A Small Helical Binder for a Staphylococcal Protein Adenylyltransferase

The target was a protein adenylyltransferase from Staphylococcus, possibly represented here by a single domain.

Target sequence: MKYKATFQDEYLIDSNLLGAKTIDELERLEKVAFYFAEGLMEAEGYDFLFPLTISSIKLLHKKLFEKIYSFAGEFRDVSLMKENTHFCEPQYINTHINKLIENFILENEWSDIKIAAEKLTYYKTELNMIHPFREGNGRTIRLIIKEIAKLKGYEWRTDLLDRESYLEAMRESSWNEDALIKIFDDTLFLS

Starting binder, 63 residues: MFEEVKKAISSSPSSRSRKRAALRAAEALEEFLKSSDNPEIEKYLLQMFEDFLKKVVGLDFDF

In silico complex, binder last:
Amino acid sequence: MKYKATFQDEYLIDSNLLGAKTIDELERLEKVAFYFAEGLMEAEGYDFLFPLTISSIKLLHKKLFEKIYSFAGEFRDVSLMKENTHFCEPQYINTHINKLIENFILENEWSDIKIAAEKLTYYKTELNMIHPFREGNGRTIRLIIKEIAKLKGYEWRTDLLDRESYLEAMRESSWNEDALIKIFDDTLFLS
Amino acid sequence: MFEEVKKAISSSPSSRSRKRAALRAAEALEEFLKSSDNPEIEKYLLQMFEDFLKKVVGLDFDF
């Protein structure tokens, strides 16, 4: 599902650094670049991401997208919406992210998979509603959540996700988190 | 071309997690190249993949 903004497709095409001419080509290119960046970070490690800060989140997005998008590593300065969901207004992004970071710093140990599933759902849902970047939010947030889980002693097996069930759970999470909690419960494992 | 790359990744002495990441990247690139009609992007991605293979699994390829 594409974002609903006048000229969003034109902006993405104008901002790409590799000469993609269509949104379809750019989306396929983004997938390749994501796996390249993910593999490089597997080799180098994710130590740069913690302690979690606005700067470390921006750096993650930059590492993922700097070869593709001129806006890599930058929070958006325009409003975005998807379907009927209005994401956080740009002037409040920093405030909302800082509050979420505060909550994470205060977290105790997550004693079992059920608690971890509930907590990861909270952070994923909140980050999704903030939606801080012009593009690449889904991939960036997924990596943040995967690394938060790892820090807390859990492996999130994203390879076990059923695409349709996952997308529906994500869509519902703004008003009902139960499906997403179940997906995490089924795909989290002790590391 | 990609079968040789995938075999070399699997046989490399790198960690299991690095080999998995490299195989995923190789498969994604292979899929992109099957549907691409943009030679400049293809050339650039192959150059990026050379650097990737060196850094992630220690392999030297010349595409």

The structures, contacts and rankings described here were all computed, not measured, and are best read as reasonable guesses from a structure prediction model.

The first variant carried two replacements on helix 2 of the binder, A25V and A28L. It ranked far worse than the starting design, which remained the incumbent. Ala25 had rested on the target's Tyr35 and Phe36, and Val25 still did. Ala28 had touched the target's Val32 and Tyr35, but Leu28 kept only Tyr35. Elsewhere, binder Ser17 lost its hydrogen bond to target Glu42, and binder Arg24 lost its contact with Tyr35. The larger side chains may have been too bulky for this close-fitting stretch, though the pair does not show which mattered more.

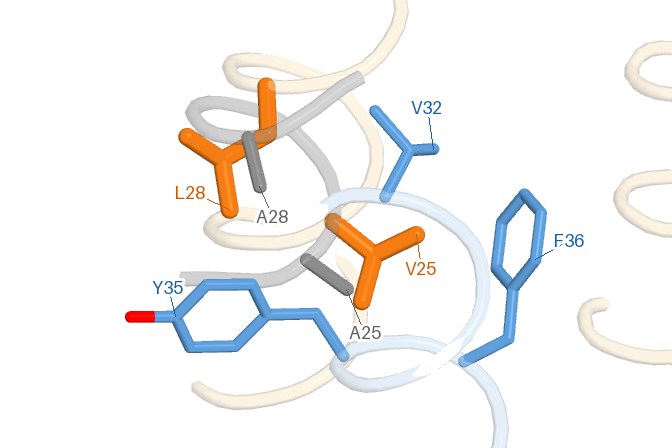
A25V and A28L beside target residues Val32, Tyr35 and Phe36, with the old side chains in gray, the new ones in orange and the target's residues in blue. Here and below, any dashes link polar atoms that lie close in one sampled model; the text counts only contacts that most of the models share.

The next variant joined R18M on helix 2 to L45G on helix 3. The calculation strongly disfavored it, and the incumbent stood. The side chain of Arg18 had made a hydrogen bond to the backbone of target Ala43; Met18 still touched Ala43 but lost that bond. Leu45 had lain against the target's Leu29 and Val32, whereas Gly45 came only faintly near Phe36. Glycine has no side chain with which to cover a nonpolar surface, which probably contributed, but the separate effects remain unknown.

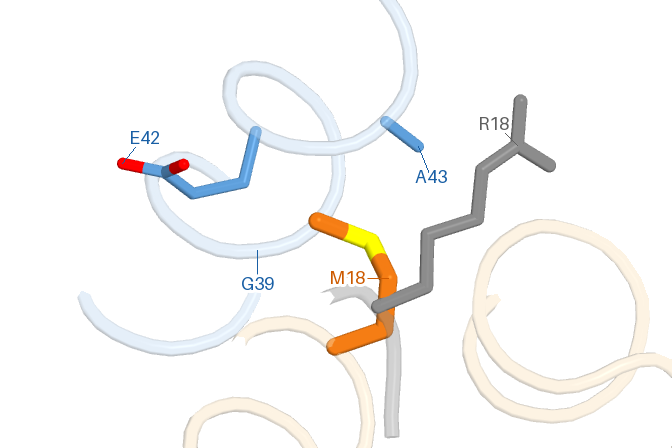
R18M beside target residues Gly39, Glu42 and Ala43.

R18E and F32H, both on helix 2, were then tried together. The modelled interface deteriorated, and the incumbent was kept. Glu18 stayed against target Ala43 without the hydrogen bond that Arg18 had made. Phe32 had covered the target's Arg28, Leu29 and Val32; His32 held on to the last two only. Binder Ser35 also lost its hydrogen bond to Arg28. Histidine is smaller and more polar than phenylalanine, and so perhaps a poorer match for this largely nonpolar patch.

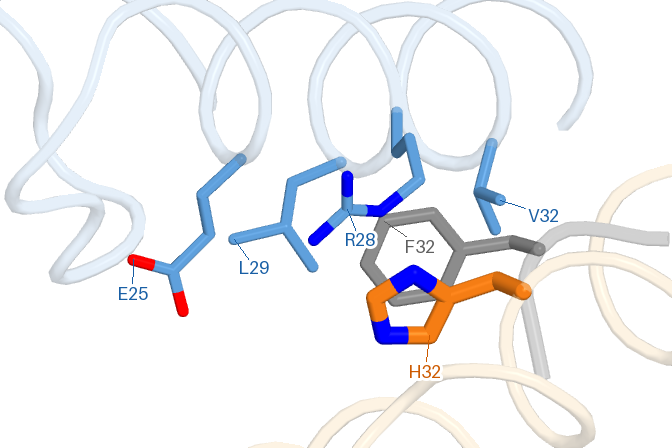
F32H beside target residues Glu25, Arg28, Leu29 and Val32.

Another variant combined N38M, in the loop between helices 2 and 3, with Y44F on helix 3. It ranked about level with the incumbent, which was not replaced. Asn38 had made only slight contact with the target, while Met38 settled against Glu25 and Leu29. In exchange, Tyr44 had touched target Leu18, and Phe44 held nothing lasting. Binder Ile41 also lost its contacts with Leu18 and Ala20. The gains and losses may simply have offset one another.

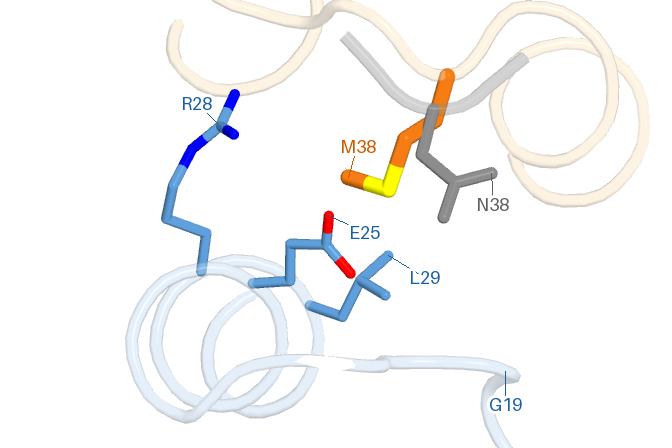
N38M beside target residues Gly19, Glu25, Arg28 and Leu29.

A21L and F32Y, again on helix 2, came next. This variant ranked better and became the new incumbent. Ala21 had touched only target Glu42; Leu21 reached Glu38, Gly39 and Glu42. Tyr32 kept all three of Phe32's partners, Arg28, Leu29 and Val32. Some contacts made by binder Leu29 and Ile41 disappeared. The larger side chain at position 21 offers a plausible reason for the predicted gain, but the contacts do not reveal what the tyrosine added, if anything.

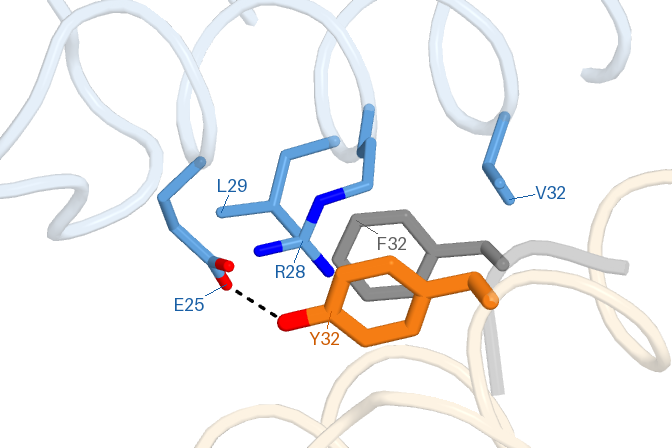
F32Y beside target residues Glu25, Arg28, Leu29 and Val32.

Built on that design, the following variant carried L29G and Y32N. It ranked far worse, so the incumbent was unchanged. Leu29 had lain against target Val32, which Gly29 only grazed. Asn32 gained a hydrogen bond from its own backbone to target Arg28 and kept contact with Arg28 and Val32, but lost Leu29. New contacts from binder Ile41 and Tyr44 did not rescue the ranking. Both replacements removed nonpolar bulk, the likeliest common cause.

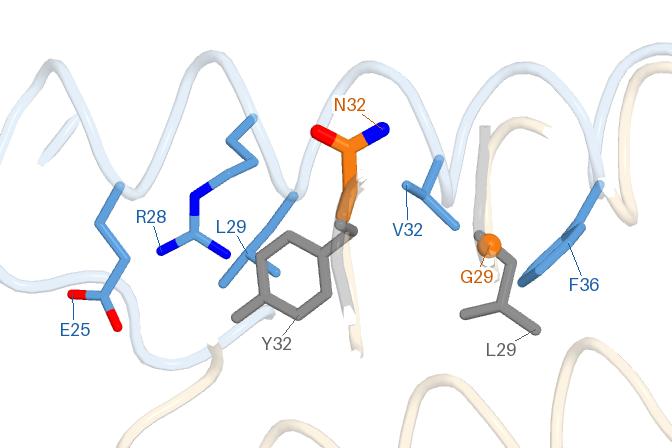
L29G and Y32N beside target residues Glu25, Arg28, Leu29, Val32 and Phe36.

R24L on helix 2 was paired with D51T on helix 3. The calculation saw little difference, and the incumbent was retained. Arg24 had rested on target Tyr35 and formed a salt bridge with Glu38, while lying near the similarly charged Arg142. Leu24 kept only the contact with Tyr35. Position 51 had no lasting contact with the target before or after. Leucine gave up an attraction but also a repulsion, which may explain the near balance.

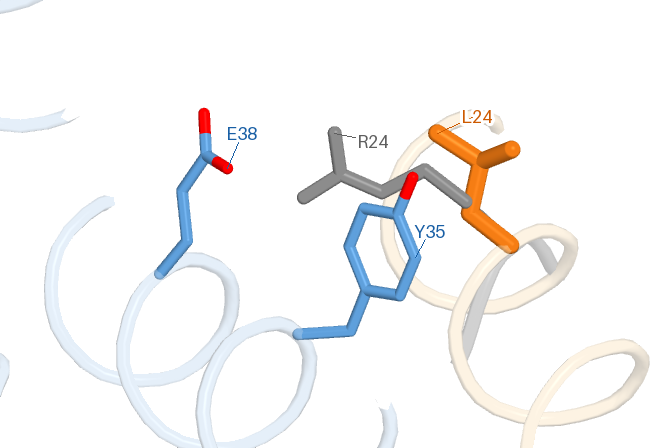
R24L beside target residues Tyr35 and Glu38.

Position 24 changed again in a variant with L21A and R24H. It ranked far worse and was set aside. Ala21 merely brushed target Gly39, where Leu21 had covered Glu38, Gly39 and Glu42. His24 kept Tyr35 but not the salt bridge with Glu38. Since R24L had lost the same salt bridge at little predicted cost, the smaller side chain at position 21 is the stronger suspect, although histidine is not leucine and the pair cannot settle the matter.

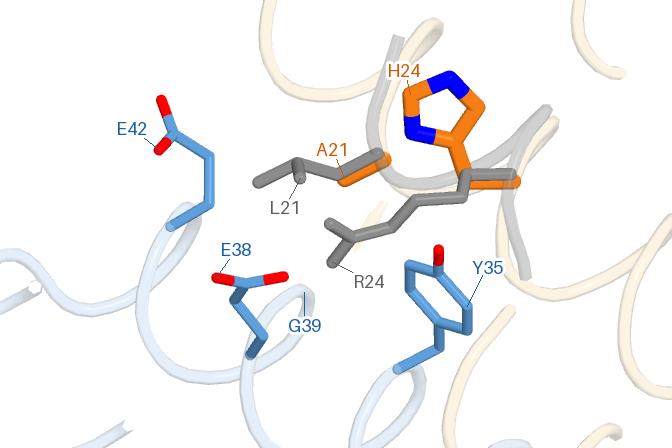
L21A and R24H beside target residues Tyr35, Glu38, Gly39 and Glu42.

On helix 3, L45N and F49S were introduced together. This variant, too, ranked far worse than the incumbent, which was carried forward. Leu45 had touched target Leu29, and Phe49 had touched target Phe36; neither Asn45 nor Ser49 made a lasting contact. The salt bridge between binder Arg24 and target Glu38 also vanished. Small polar side chains probably suited these nonpolar neighbors poorly.

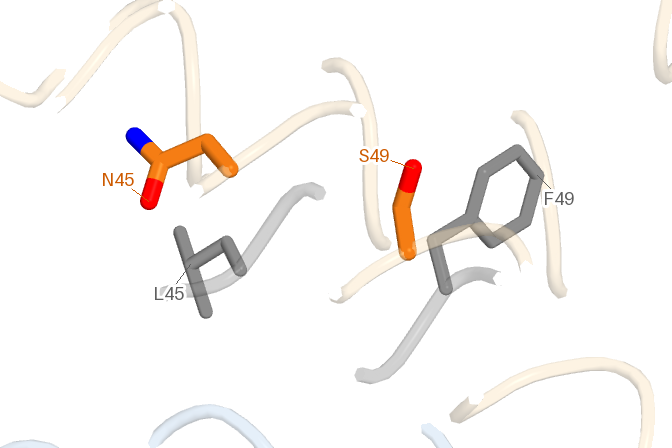
L45N and F49S, with the old binder laid onto the new pose; no target residue is close enough to be drawn.

The next pair was L21T and L29W on helix 2. It was heavily disfavored by the calculation, and the incumbent remained. Thr21 only skimmed target Gly39, losing Leu21's broader contact. Trp29, by contrast, kept Val32 and added Phe36. Binder Ser17 lost both its hydrogen bond to and its contact with target Glu42. Threonine's smaller size may account for the loss at position 21, but an effect of the bulky tryptophan cannot be excluded.

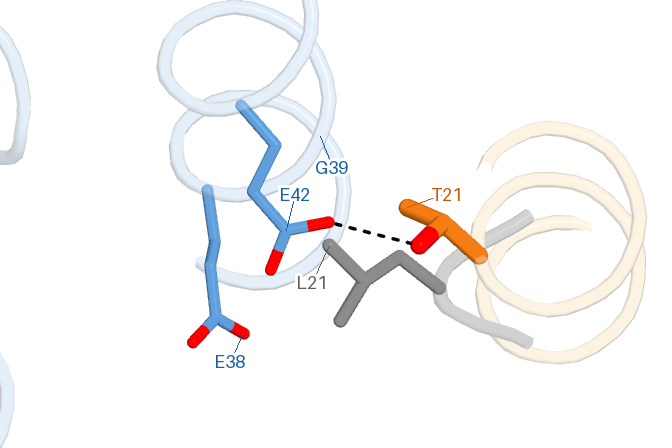
L21T beside target residues Glu38, Gly39 and Glu42.

M48Y and F52E altered helix 3. The variant ranked far worse, leaving the incumbent in place. Tyr48 kept Met48's contact with target Phe36 and added one with Lys67. Phe52 had covered Phe36, Gly39 and Leu40, but Glu52 retained only Phe36. A negative charge is a poor replacement for an aromatic ring on such a surface, a likely though unisolated cause.

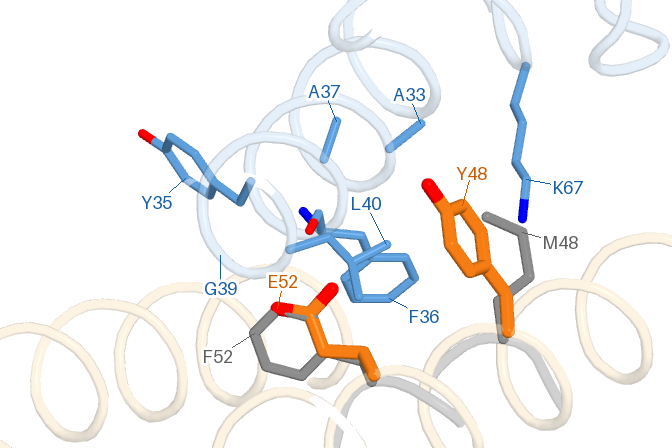
M48Y and F52E beside target residues Ala33, Tyr35, Phe36, Ala37, Gly39, Leu40 and Lys67.

S17E on helix 2 and M48E on helix 3 followed. Together they ranked better, and this variant became the incumbent. Ser17 had made a hydrogen bond to target Glu42; Glu17 still touched that residue, despite their like charges, and formed a salt bridge with Lys146. Glu48 kept Met48's contact with target Phe36 and added a salt bridge with Lys67. The two new pairings of opposite charge plausibly explain the expected improvement, without showing how it was shared.

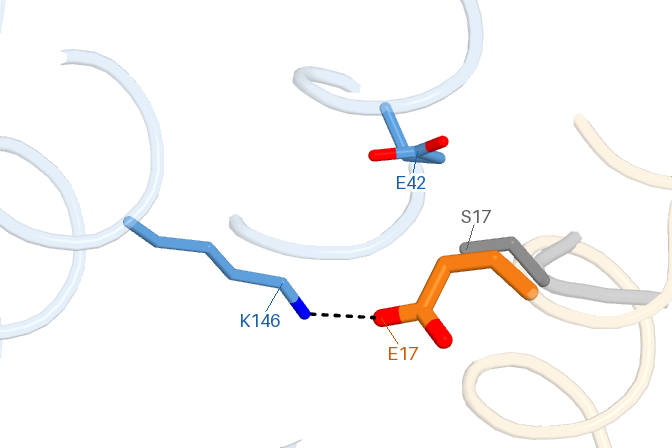
S17E beside target residues Glu42 and Lys146.

From this design, a variant was made with L21Q and F52Y. It ranked worse and did not displace the incumbent. Gln21 held only target Glu42, losing Glu38 and Gly39. Tyr52 kept Phe36 and Gly39 but lost Leu40. Binder Glu17 also moved out of contact with Glu42. Both new side chains are more polar than those they replaced, which may have weakened the predicted fit.

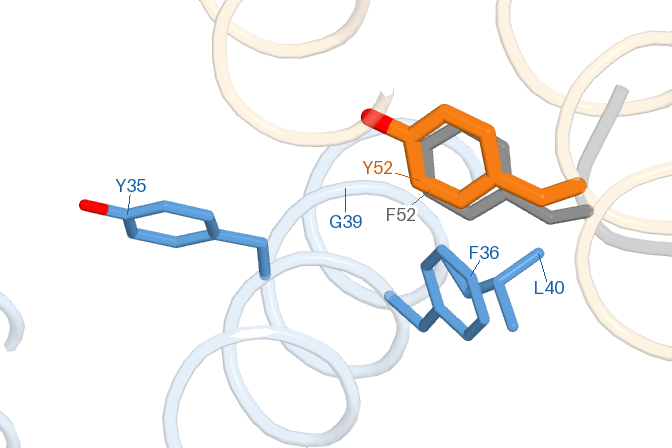
F52Y beside target residues Tyr35, Phe36, Gly39 and Leu40.

R16P and A25L, both on helix 2, were the next replacements. They were expected to hurt binding, and the incumbent stayed. Arg16 had lain near the similarly charged target Arg157; Pro16 made no lasting contact. Leu25 kept Tyr35 and Phe36, yet binder Leu29 lost Val32, Ile41 lost Leu29, and Glu48 lost its salt bridge with Lys67. Leucine's extra bulk may have disturbed the fit, but proline could equally have been responsible.

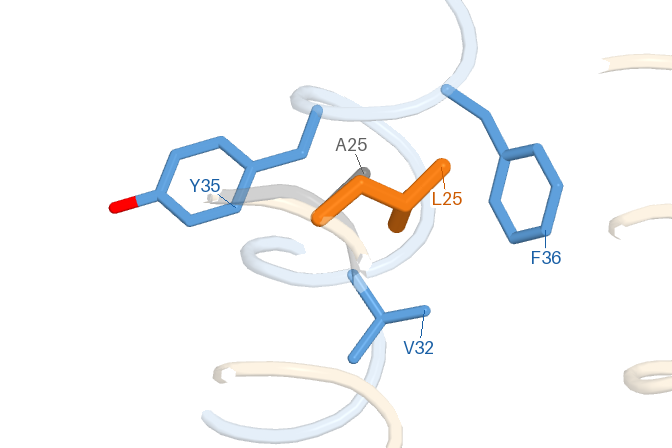
A25L beside target residues Val32, Tyr35 and Phe36.

R20K on helix 2 was combined with E48Y on helix 3. The result ranked worse, and the incumbent held. Arg20 had rested on target Asp159, which Lys20 scarcely met. Tyr48 touched Phe36, Leu40 and Lys67, more residues than Glu48 had, but lost the salt bridge with Lys67. An uncharged tyrosine cannot replace that attraction, a possible reason for the decline.

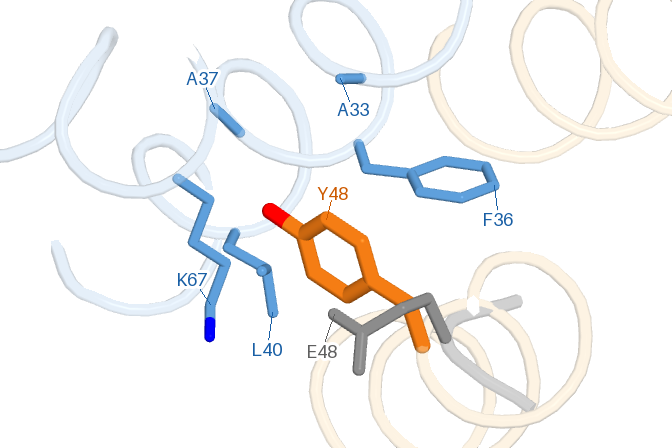
E48Y beside target residues Ala33, Phe36, Ala37, Leu40 and Lys67.

A further variant held N38Q in the loop and K55V on helix 3. It ranked about the same, so the incumbent was kept. Asn38 had made no lasting contact, whereas Gln38 formed a hydrogen bond to target Glu25. Val55 preserved Lys55's contact with Leu40. The added hydrogen bond brought no clear predicted benefit, and the contacts do not say why.

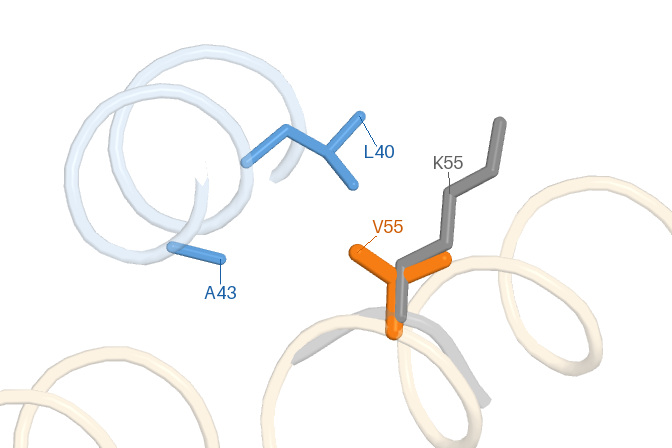
K55V beside target residues Leu40 and Ala43.

With no more variants to compare, the overall best was the incumbent carrying S17E, A21L, F32Y and M48E. It ranked far better than the starting design.

Final binder: MFEEVKKAISSSPSSRERKRLALRAAEALEEYLKSSDNPEIEKYLLQEFEDFLKKVVGLDFDF

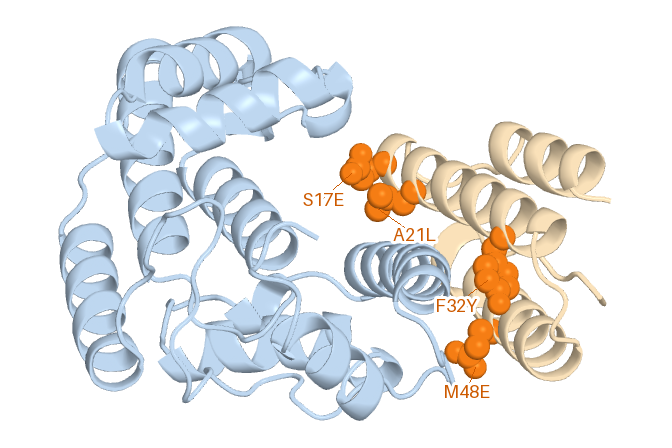
The whole final complex, with the target in pale blue, the binder in pale orange and the side chains that differ from the start as orange spheres.

For this target, the predictions favored a nonpolar binder face bordered by well-placed charges. On helix 2, position 21 called for leucine: alanine, threonine and glutamine all appeared in variants that fell behind it. Position 32 favored an aromatic side chain, with tyrosine in the best design and histidine and asparagine in weaker ones. Small alanines at 25 and 28 were best left alone, as larger replacements accompanied losses. Leucines at 29 and 45 and phenylalanines at 49 and 52 appeared to supply the nonpolar contact around target residues Leu29, Val32, Phe36 and Leu40. Glutamates at 17 and 48 suited the target's Lys146 and Lys67, and Arg18 was worth keeping for its hydrogen bond to Ala43. Positions 38, 44, 51 and 55 seemed more tolerant, as did 24 when leucine replaced arginine. The changes to avoid were polar or very small side chains on the nonpolar face, and added bulk at the alanines. Because every variant changed two positions, these preferences remain inferences about combinations, not proven effects of single residues.